The target is a cupin type-2 domain-containing protein.

Target sequence: MTTLENSVIFDKGELITNDYFIGNAYLKMLVPEDTVYNCPIGNVTFEPGARNNWHIHDGGQILLVTGGTGYYQEEGQPAKLLKEGDVVTIPKDVKHWHGATKDSWFVHLAISTNVELGGTTWLEPVSDEHYDKL

Starting nanobody, numbered sequentially along the chain: QVQLVESGGGLVQAGGSLRLSCAASGFTSRIYTMAWFRRAPGKEREFVAAITVRDGKTFYTDSVKGRFTISRDHAKNTVSLQMNSLRPEDTAVYYCATRFRRSEDFYWGQGTRVTVSA

In silico complex, binder last:
């Protein structure tokens, strides 16, 4: 298993225990929800092979990749390989997923934008069949 | 008190159609997403279709694309699922679901049974 020894900037936090992820992923809230800043920021760490379900963000989201290698995919589009330093601007109401590659941890900040419009709607899992063809 | 009431389930022959409806009431904040999930006998609940309230954008699981249509009636605060070209594998209890807080959790209806005979 590959570690992120040179790219760990923020605390990995706690194991995510909800049903919206395949494999193990961790979350540390750096800027909490429901503050005057209206800009929740989480540090998210995925183990190799781990990924979230297909989902949408009512107000969009920004990912800042701080380590490892991962995928970002919008429905109907090829997956994009992400690496340290990449920035993803996720449009509102676009069905997408992201997570680690099979061989690497993946770490990114997640910045929730336009939070007055809502939050996240989790949809179906990203199947092994889909993921293994990437 | 938040309530989701499904209707329109029943028995139908393969190739037939049904229209499910869900009335939502008792919400104290904005509804963000309305959705349908289903649970077939012996299986986990799975996503079927969703519609965003603000922009009316629709999303479907692959197995129902082209056959099912989700729609929303703003005036009645209802969501419907038009199910065409039904197959025996569509047999399930269908649940209306909604998100009305920033929380990621859905609020669930009681479900309506759909049985598709060969």
């Amino acid at each position: 298993m590959t570690t992120l020894e040179n790219s760990v900037i923020f605390d990995k936090g706690e194991l995510i225990t909800n049903d919206y992820f395949i494999g193990n992923a961790y979350l540390k809230m750096l800027v909490p929800e429901d503050t005057v800043y209206n800009c929740p920021i989480g540090n998210v760490t995925f183990e190799p092979g781990a990924r979230n379900n297909w989902h949408i963000h009512d107000g969009g989201q920004i990912l800042l990749v701080t380590g490892g290698t991962g995928y970002y995919q919008e429905e109907g589009q090829p997956a994009k390989l992400l690496k340290e330093g990449d920035v993803v601007t996720i449009p509102k109401d676009v069905k997408h997923w992201h997570g680690a590659t099979k061989d690497s941890w993946f770490v990114h900040l997640a910045i929730s934008t336009n939070v007055e419009l809502g939050g996240t709607t989790w949809l179906e899992p990203v199947s092994d069949e889909h993921y293994d063809k990437l | 008190q938040v309530q989701l009431v499904e209707s329109g389930g029943g028995l139908v022959q393969a190739g037939g159609s049904l229209r499910l409806s869900c009335a939502a009431s008792g919400f104290t904040s904005r509804i963000y997403t309305m959705a349908w999930f289903r649970r077939a006998p012996g299986k986990e609940r799975e996503f079927v279709a969703a519609i965003t309230v603000r922009d009316g954008k629709t999303f479907y699981t692959d197995s129902v694309k082209g056959r099912f249509t989700i729609s929303r009636d703003h005036a009645k605060n209802t969501v419907s699922l038009q199910m065409n070209s039904l197959r025996p594998e569509d047999t399930a209890v269908y649940y209306c679901a909604t998100r009305f807080r920033r929380s990621e959790d859905f609020y669930w209806g009681q479900g309506t049974r759909v049985t598709v005979s060969a």

None of these binders has been made or tested, so all structures and effects on binding are predictions.

## Mutant 1

The binder's Arg99 forms a salt bridge with target Asp58 and hydrogen bonds with target Thr120 and Thr121. Its Arg102 rests against target Val115 and Gly118, Thr52 grazes target Ile56 and Asp93, and Asp105 grazes target Tyr20. What do Thr52→Tyr, Arg99→Gln, Arg102→Tyr and Asp105→Leu do together?

They are computed to be strongly unfavorable compared with the start, leaving no reliable binding pose. Glutamine cannot keep the salt bridge, a plausible cause, though any of the mutations could contribute.

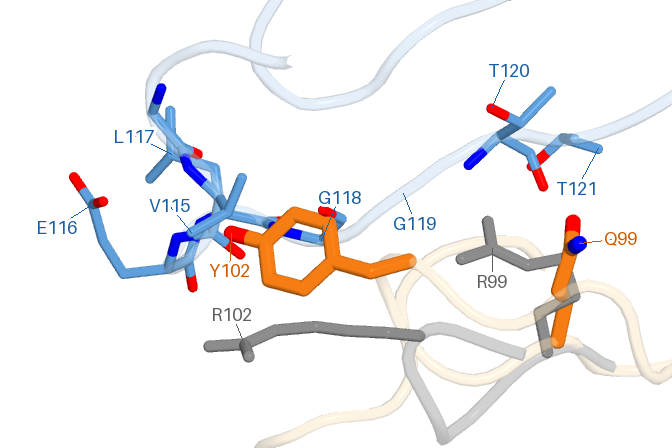
Arg102→Tyr and Arg99→Gln are overlaid on the earlier pose, with old side chains gray, new ones orange and target residues Asn114 through Thr121 blue. Each close-up shows one of several predicted models, with close polar atoms joined by dashes; the description keeps to bonds found in a majority of the models.

## Mutant 2

Binder Arg30, Tyr32 and Arg54 all touch target Leu117, Arg30 only lightly, and Arg54 lies near the like-charged target Lys92. Binder Phe106 leans on target Thr121. How do Arg30→Gly, Tyr32→Gly, Arg54→Ile and Phe106→Trp fare?

The set is computed to be favorable and gives the best design so far. Of the new residues, only Trp106 holds a contact, still with target Thr121. Elsewhere, binder Asp55 gains a salt bridge to target Lys92, and binder Arg101 a backbone hydrogen bond to target Gly119. Less repulsion near Lys92 may help, but no mutation is tested alone.

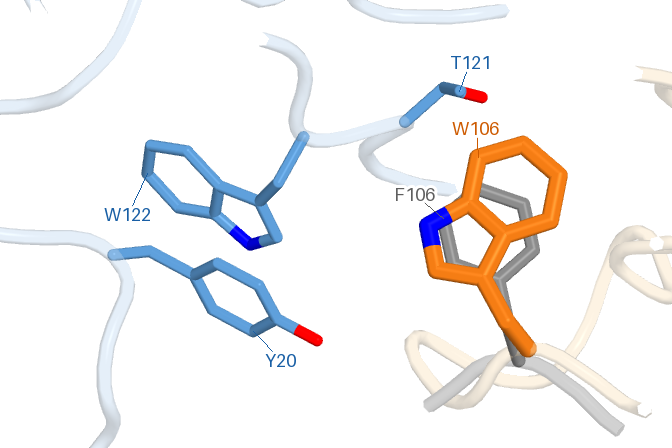
Phe106→Trp is shown with target Tyr20, Thr121 and Trp122.

## Mutant 3

Gly32, in the binder's CDR1 loop, has no lasting contact with the target. What follows from Gly32→Lys?

Against the best design so far, it is computed to be unfavorable. The lysine reaches target Asp58 and the backbone of Leu117, but hydrogen bonds from binder Thr33 to target Thr121 and binder Arg101 to target Gly119 disappear. Fitting it in here seems to cost more than it returns.

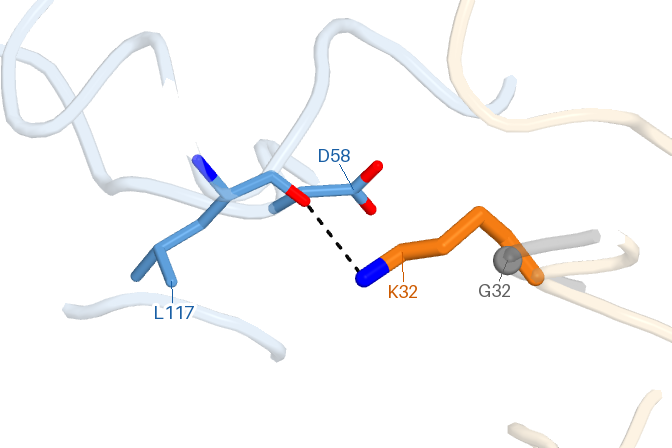
Gly32→Lys appears with target Asp58 and Leu117.

## Mutant 4

In the binder's CDR3, Arg101 contacts target Gly118 and Gly119, Glu104 hydrogen-bonds to target Trp122, and Trp106 lies against target Thr121. What happens with Arg101→Gly, Glu104→Pro and Trp106→Arg?

The result is computed to be highly unfavorable, with no dependable pose. Adding glycine and proline while removing an aromatic ring may reshape the loop.

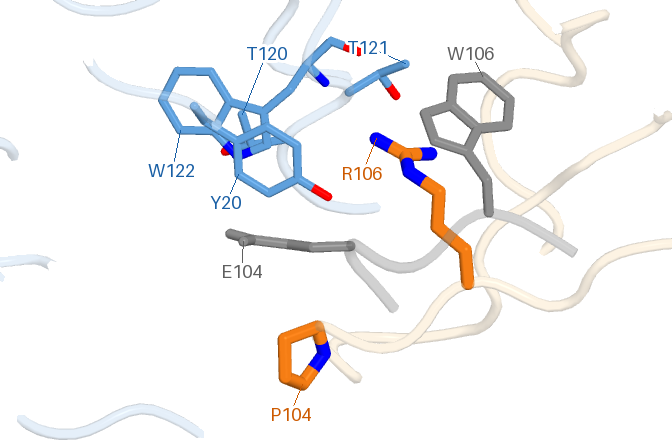
Trp106→Arg and Glu104→Pro are drawn with target Tyr20 and Thr120 through Trp122.

## Mutant 5

Binder Lys57 brushes target Asp93, Arg101 contacts target Gly118 and Gly119, and Arg99 and Arg102 pair with target Asp58 and Asp34, respectively. What is the effect of Lys57→Arg, Arg99→His, Arg101→Tyr and Arg102→His?

It is computed to be strongly unfavorable, and the binder cannot be placed with confidence. Histidine is shorter than arginine and mostly neutral, so lost salt bridges are a likely factor.

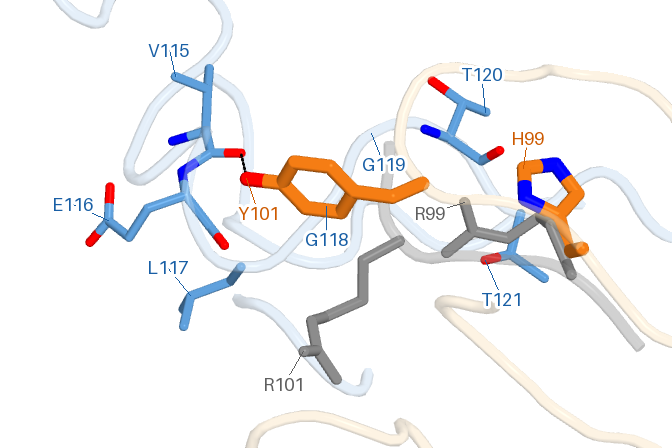
Arg99→His and Arg101→Tyr appear with target Val115 through Thr121.

## Mutant 6

Binder Ile54 makes no stable contact, while Arg101 rests on target Gly118 and bonds to target Gly119. How do Ile54→Ser and Arg101→Gly compare with the best design so far?

The pair is computed to be favorable and is carried forward. Ser54 grazes target Lys92, and Gly101 keeps the backbone bond, which needs no side chain. Binder Arg102 switches its salt bridge from target Asp34 to Glu33 and gains contacts with target Val115 and Gly118. A more flexible loop may let it settle there, though the serine could also contribute.

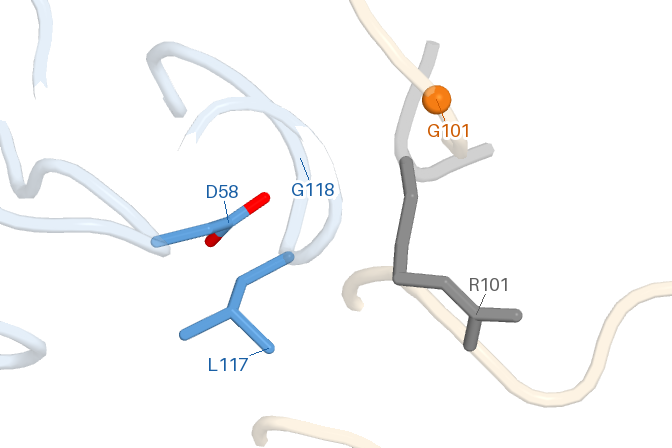
Arg101→Gly is shown with target Asp58, Leu117 and Gly118.

## Mutant 7

Binder Thr33 hydrogen-bonds to target Thr121, and binder Glu104 to target Trp122. What comes of Thr33→Val and Glu104→Pro?

Together they are computed to be highly unfavorable, and no trustworthy pose emerges. Neither new side chain can hydrogen-bond, which may leave this design too little support along the target strand.

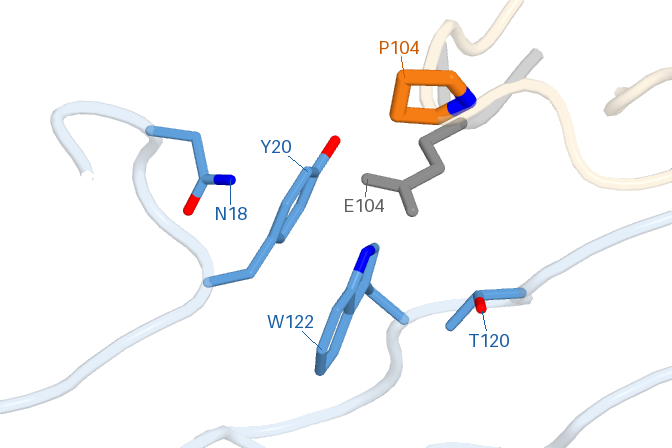
Glu104→Pro is overlaid on the earlier pose beside target Asn18, Tyr20, Thr120 and Trp122.

## Mutant 8

Binder Gly32 and Phe100 lack steady contacts, Thr33 bonds to target Thr121, and Lys57 lies against target Asp93. Where do Gly32→Ala, Thr33→Val, Lys57→Ala and Phe100→Val lead?

This mutant is computed to be strongly unfavorable, with its pose uncertain. Lost contacts or altered loop shapes could be responsible.

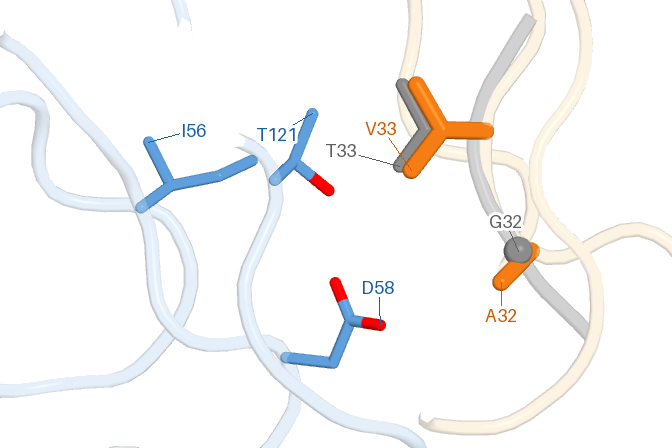
Thr33→Val and Gly32→Ala are overlaid on the earlier pose beside target Ile56, Asp58 and Thr121.

## Mutant 9

Gly32 still has no steady target partner in a binder that now carries Ser54 and Gly101. What does Gly32→Lys do here?

This time it is computed to be favorable and is kept. Lys32 hydrogen-bonds to the backbone of target Leu117 and nestles against Leu117 and Gly118, with no losses elsewhere. The reversal from mutant 3 traces to binder position 54, 101 or both; perhaps removing Arg101 makes room for another long, positive side chain.

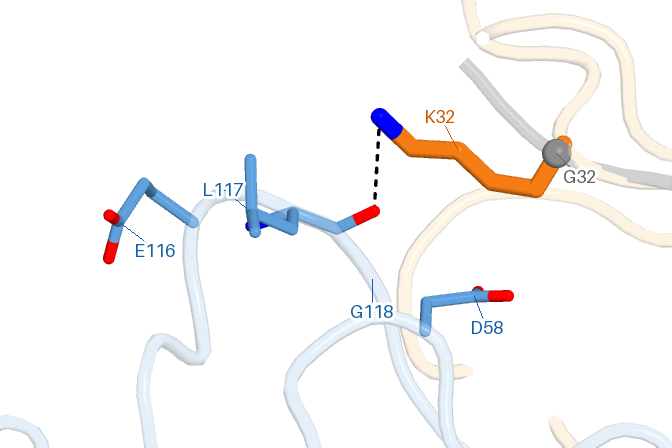
Gly32→Lys is drawn with target Asp58 and Glu116 through Gly118.

## Mutant 10

With Lys32 in place, binder Thr33 still bonds to target Thr121, and Glu104 bonds to target Trp122 and, through its backbone, target Tyr20. How do Thr33→Val and Glu104→Pro fare now?

They are computed to be roughly neutral and are not adopted. Val33 sits against target Thr121, Pro104 only skims the target, and binder Lys57 trades packing for a hydrogen bond to the backbone of target Asp93. Lys32, the only difference from mutant 7, may anchor the binder enough to tolerate the lost bonds.

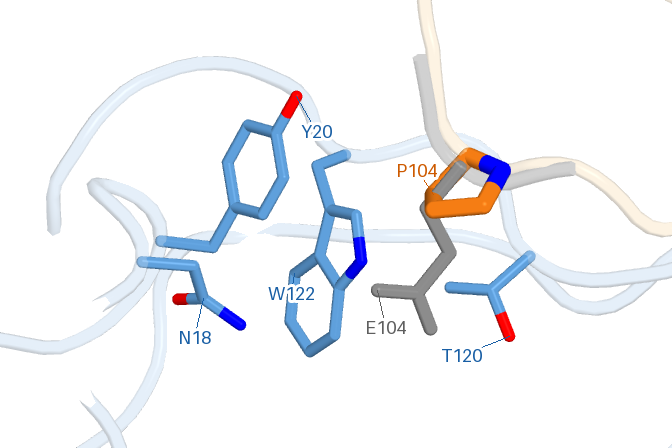
Glu104→Pro appears with target Asn18, Tyr20, Thr120 and Trp122.

## Mutant 11

Binder Phe59 packs against target Ile56, Asp93, Lys95 and Leu123, a patch that binder Thr52 grazes. Binder Arg99 engages target Asp58, Thr120 and Thr121. What results from Thr52→His, Phe59→Val and Arg99→His?

The combination is computed to be highly unfavorable, without a reliable pose. Shrinking the aromatic side chain and removing the arginine probably weakens separate anchors at once.

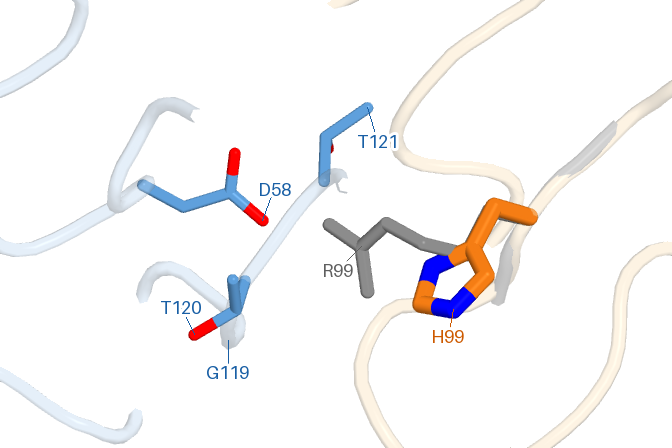
Arg99→His is overlaid on the earlier pose beside target Asp58 and Gly119 through Thr121.

## Mutant 12

Binder Gly30 has no lasting contact, and Ser103 only brushes target Thr120. What about Gly30→Ser and Ser103→Asn?

These mutations are computed to be strongly unfavorable, and the pose becomes uncertain. The contacts do not explain so large an effect.

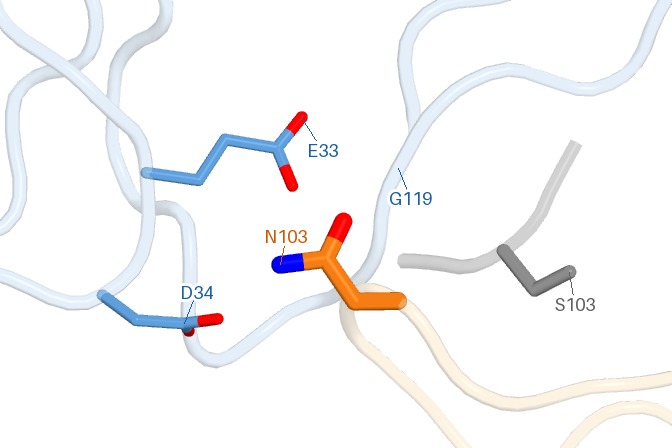
Ser103→Asn is shown with target Glu33, Asp34 and Gly119.

## Mutant 13

Binder Gly101 bonds to the backbone of target Gly119, and Trp106 rests on target Thr121. What happens when Gly101→Arg and Trp106→Phe restore the starting residues?

The reversion is computed to be highly unfavorable. Both contacts persist, but binder Lys32 stops packing against target Leu117. A conflict between binder Arg101 and Lys32 would fit mutant 3, although the mutations are not separated here.

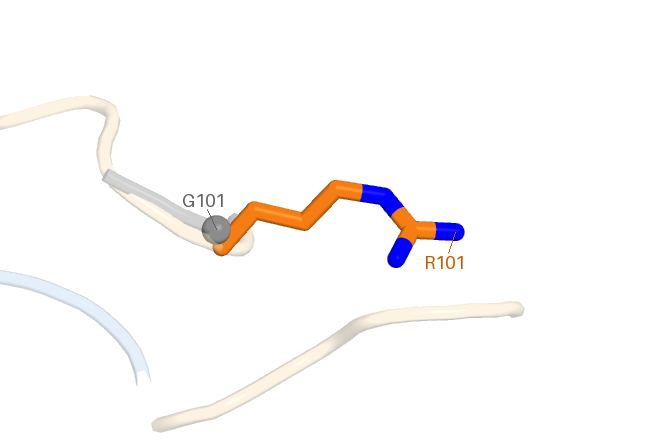
Gly101→Arg is shown with no target residue near enough to draw.

## Mutant 14

Binder Lys32 holds target Leu117 and Gly118, Thr33 and Trp106 meet target Thr121, and Glu104 bonds to target Tyr20 and Trp122. How do Lys32→Ala, Thr33→Val, Glu104→Pro and Trp106→Phe turn out?

They are computed to be strongly unfavorable, yielding no dependable pose. This fits the inference from mutants 7 and 10 that the valine and proline pair relies on Lys32.

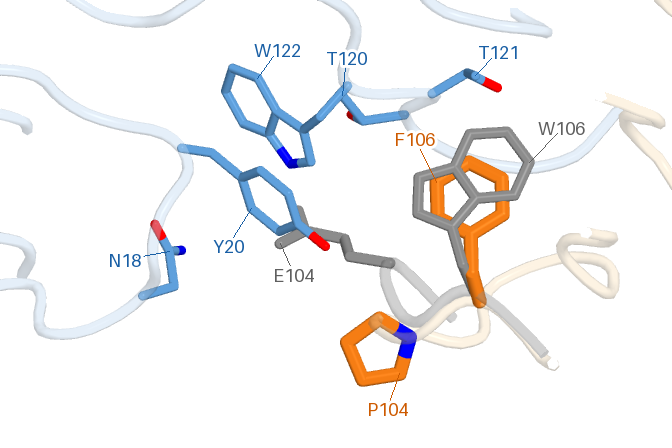
Glu104→Pro and Trp106→Phe are overlaid on the earlier pose beside target Tyr20 and Thr120 through Trp122.

## Mutant 15

Binder Thr33 and Glu104 retain their bonds to target Thr121 and Trp122. What do Thr33→Ala and Glu104→Asn bring?

The effect is computed to be highly unfavorable. Ala33 scarcely reaches target Thr121, and Asn104 bonds to the backbone of target Thr120 instead. Binder Arg102 gains a salt bridge to target Asp34, but it and Lys32 lose contacts along target Leu117 to Gly119, suggesting a wider loosening.

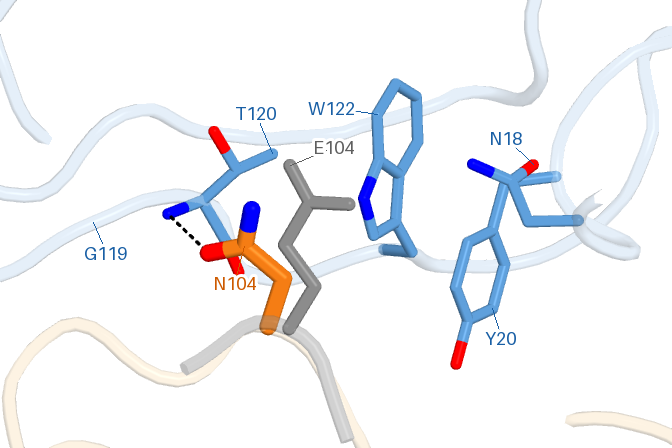
Glu104→Asn appears with target Tyr20, Gly119, Thr120 and Trp122.

## Mutant 16

Binder Asp55 pairs with target Lys92 but sits near the like-charged target Asp93. Binder Glu104 bonds to target Tyr20 and Trp122, and Trp106 leans on target Thr121. What follows from Asp55→Gly, Glu104→Pro and Trp106→Phe?

The set is computed to be favorable and is kept. Gly55 has no steady contact, Pro104 skims target Tyr20, Thr120 and Trp122, and Phe106 stays on target Thr121. Less repulsion and a stiffer CDR3 might outweigh the lost bonds, but the contacts alone do not explain the gain.

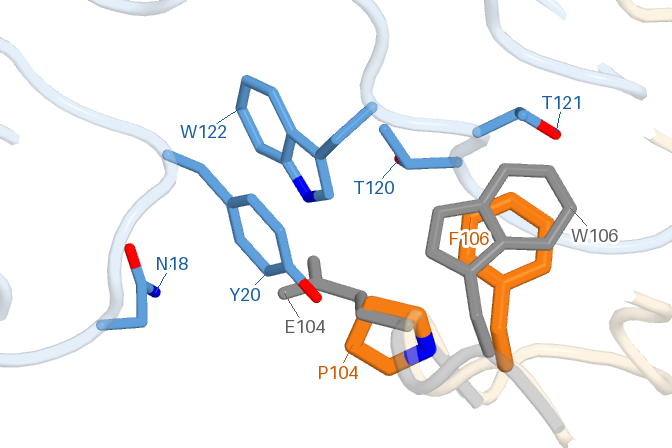
Glu104→Pro and Trp106→Phe are drawn with target Asn18, Tyr20 and Thr120 through Trp122.

## What the target wants

Mutant 16 is the best design overall, computed to be far more favorable than the start. It carries Arg30→Gly, Tyr32→Lys, Arg54→Ser, Asp55→Gly, Arg101→Gly and Glu104→Pro.

Final sequence: QVQLVESGGGLVQAGGSLRLSCAASGFTSGIKTMAWFRRAPGKEREFVAAITVSGGKTFYTDSVKGRFTISRDHAKNTVSLQMNSLRPEDTAVYYCATRFGRSPDFYWGQGTRVTVSA

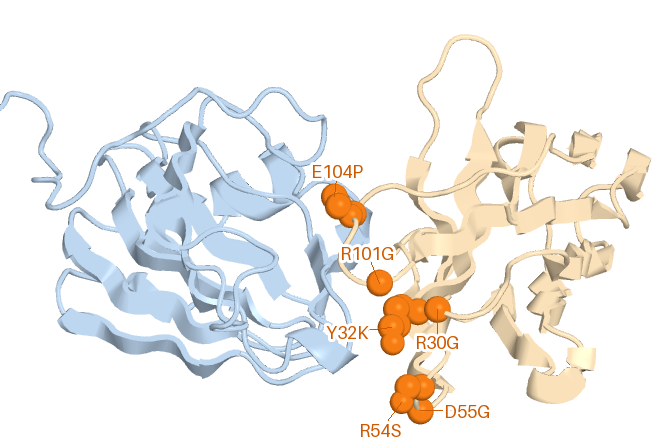
The final complex shows the target in pale blue and the binder in pale orange, with side chains that differ from the start as orange spheres.

The predictions favor a binder that grips the target from Val115 to Glu124 and places long, positive side chains along that stretch. Binder Arg99 links target Asp58 with Thr120 and Thr121, Arg102 reaches target Glu33 and Gly118, and Lys32 bonds to target Leu117. That lysine helps in the company of small residues at binder positions 54 and 101, the latter meeting target Gly119 through its backbone.

The favored designs also keep binder Thr33 and an aromatic residue at 106 against target Thr121, binder Phe47 and Phe59 around target Leu123, and binder Lys65 paired with target Glu75, though none of these is tested alone. Binder position 104 accepts proline in some designs, all containing Lys32.

The predictions argue against combining Lys32 with Arg101 in the binder, or giving up the hydrogen bonds of both Thr33 and Glu104 without Lys32. They also favor keeping Arg99: every mutant lacking it loses a reliable pose, although each carries other mutations too.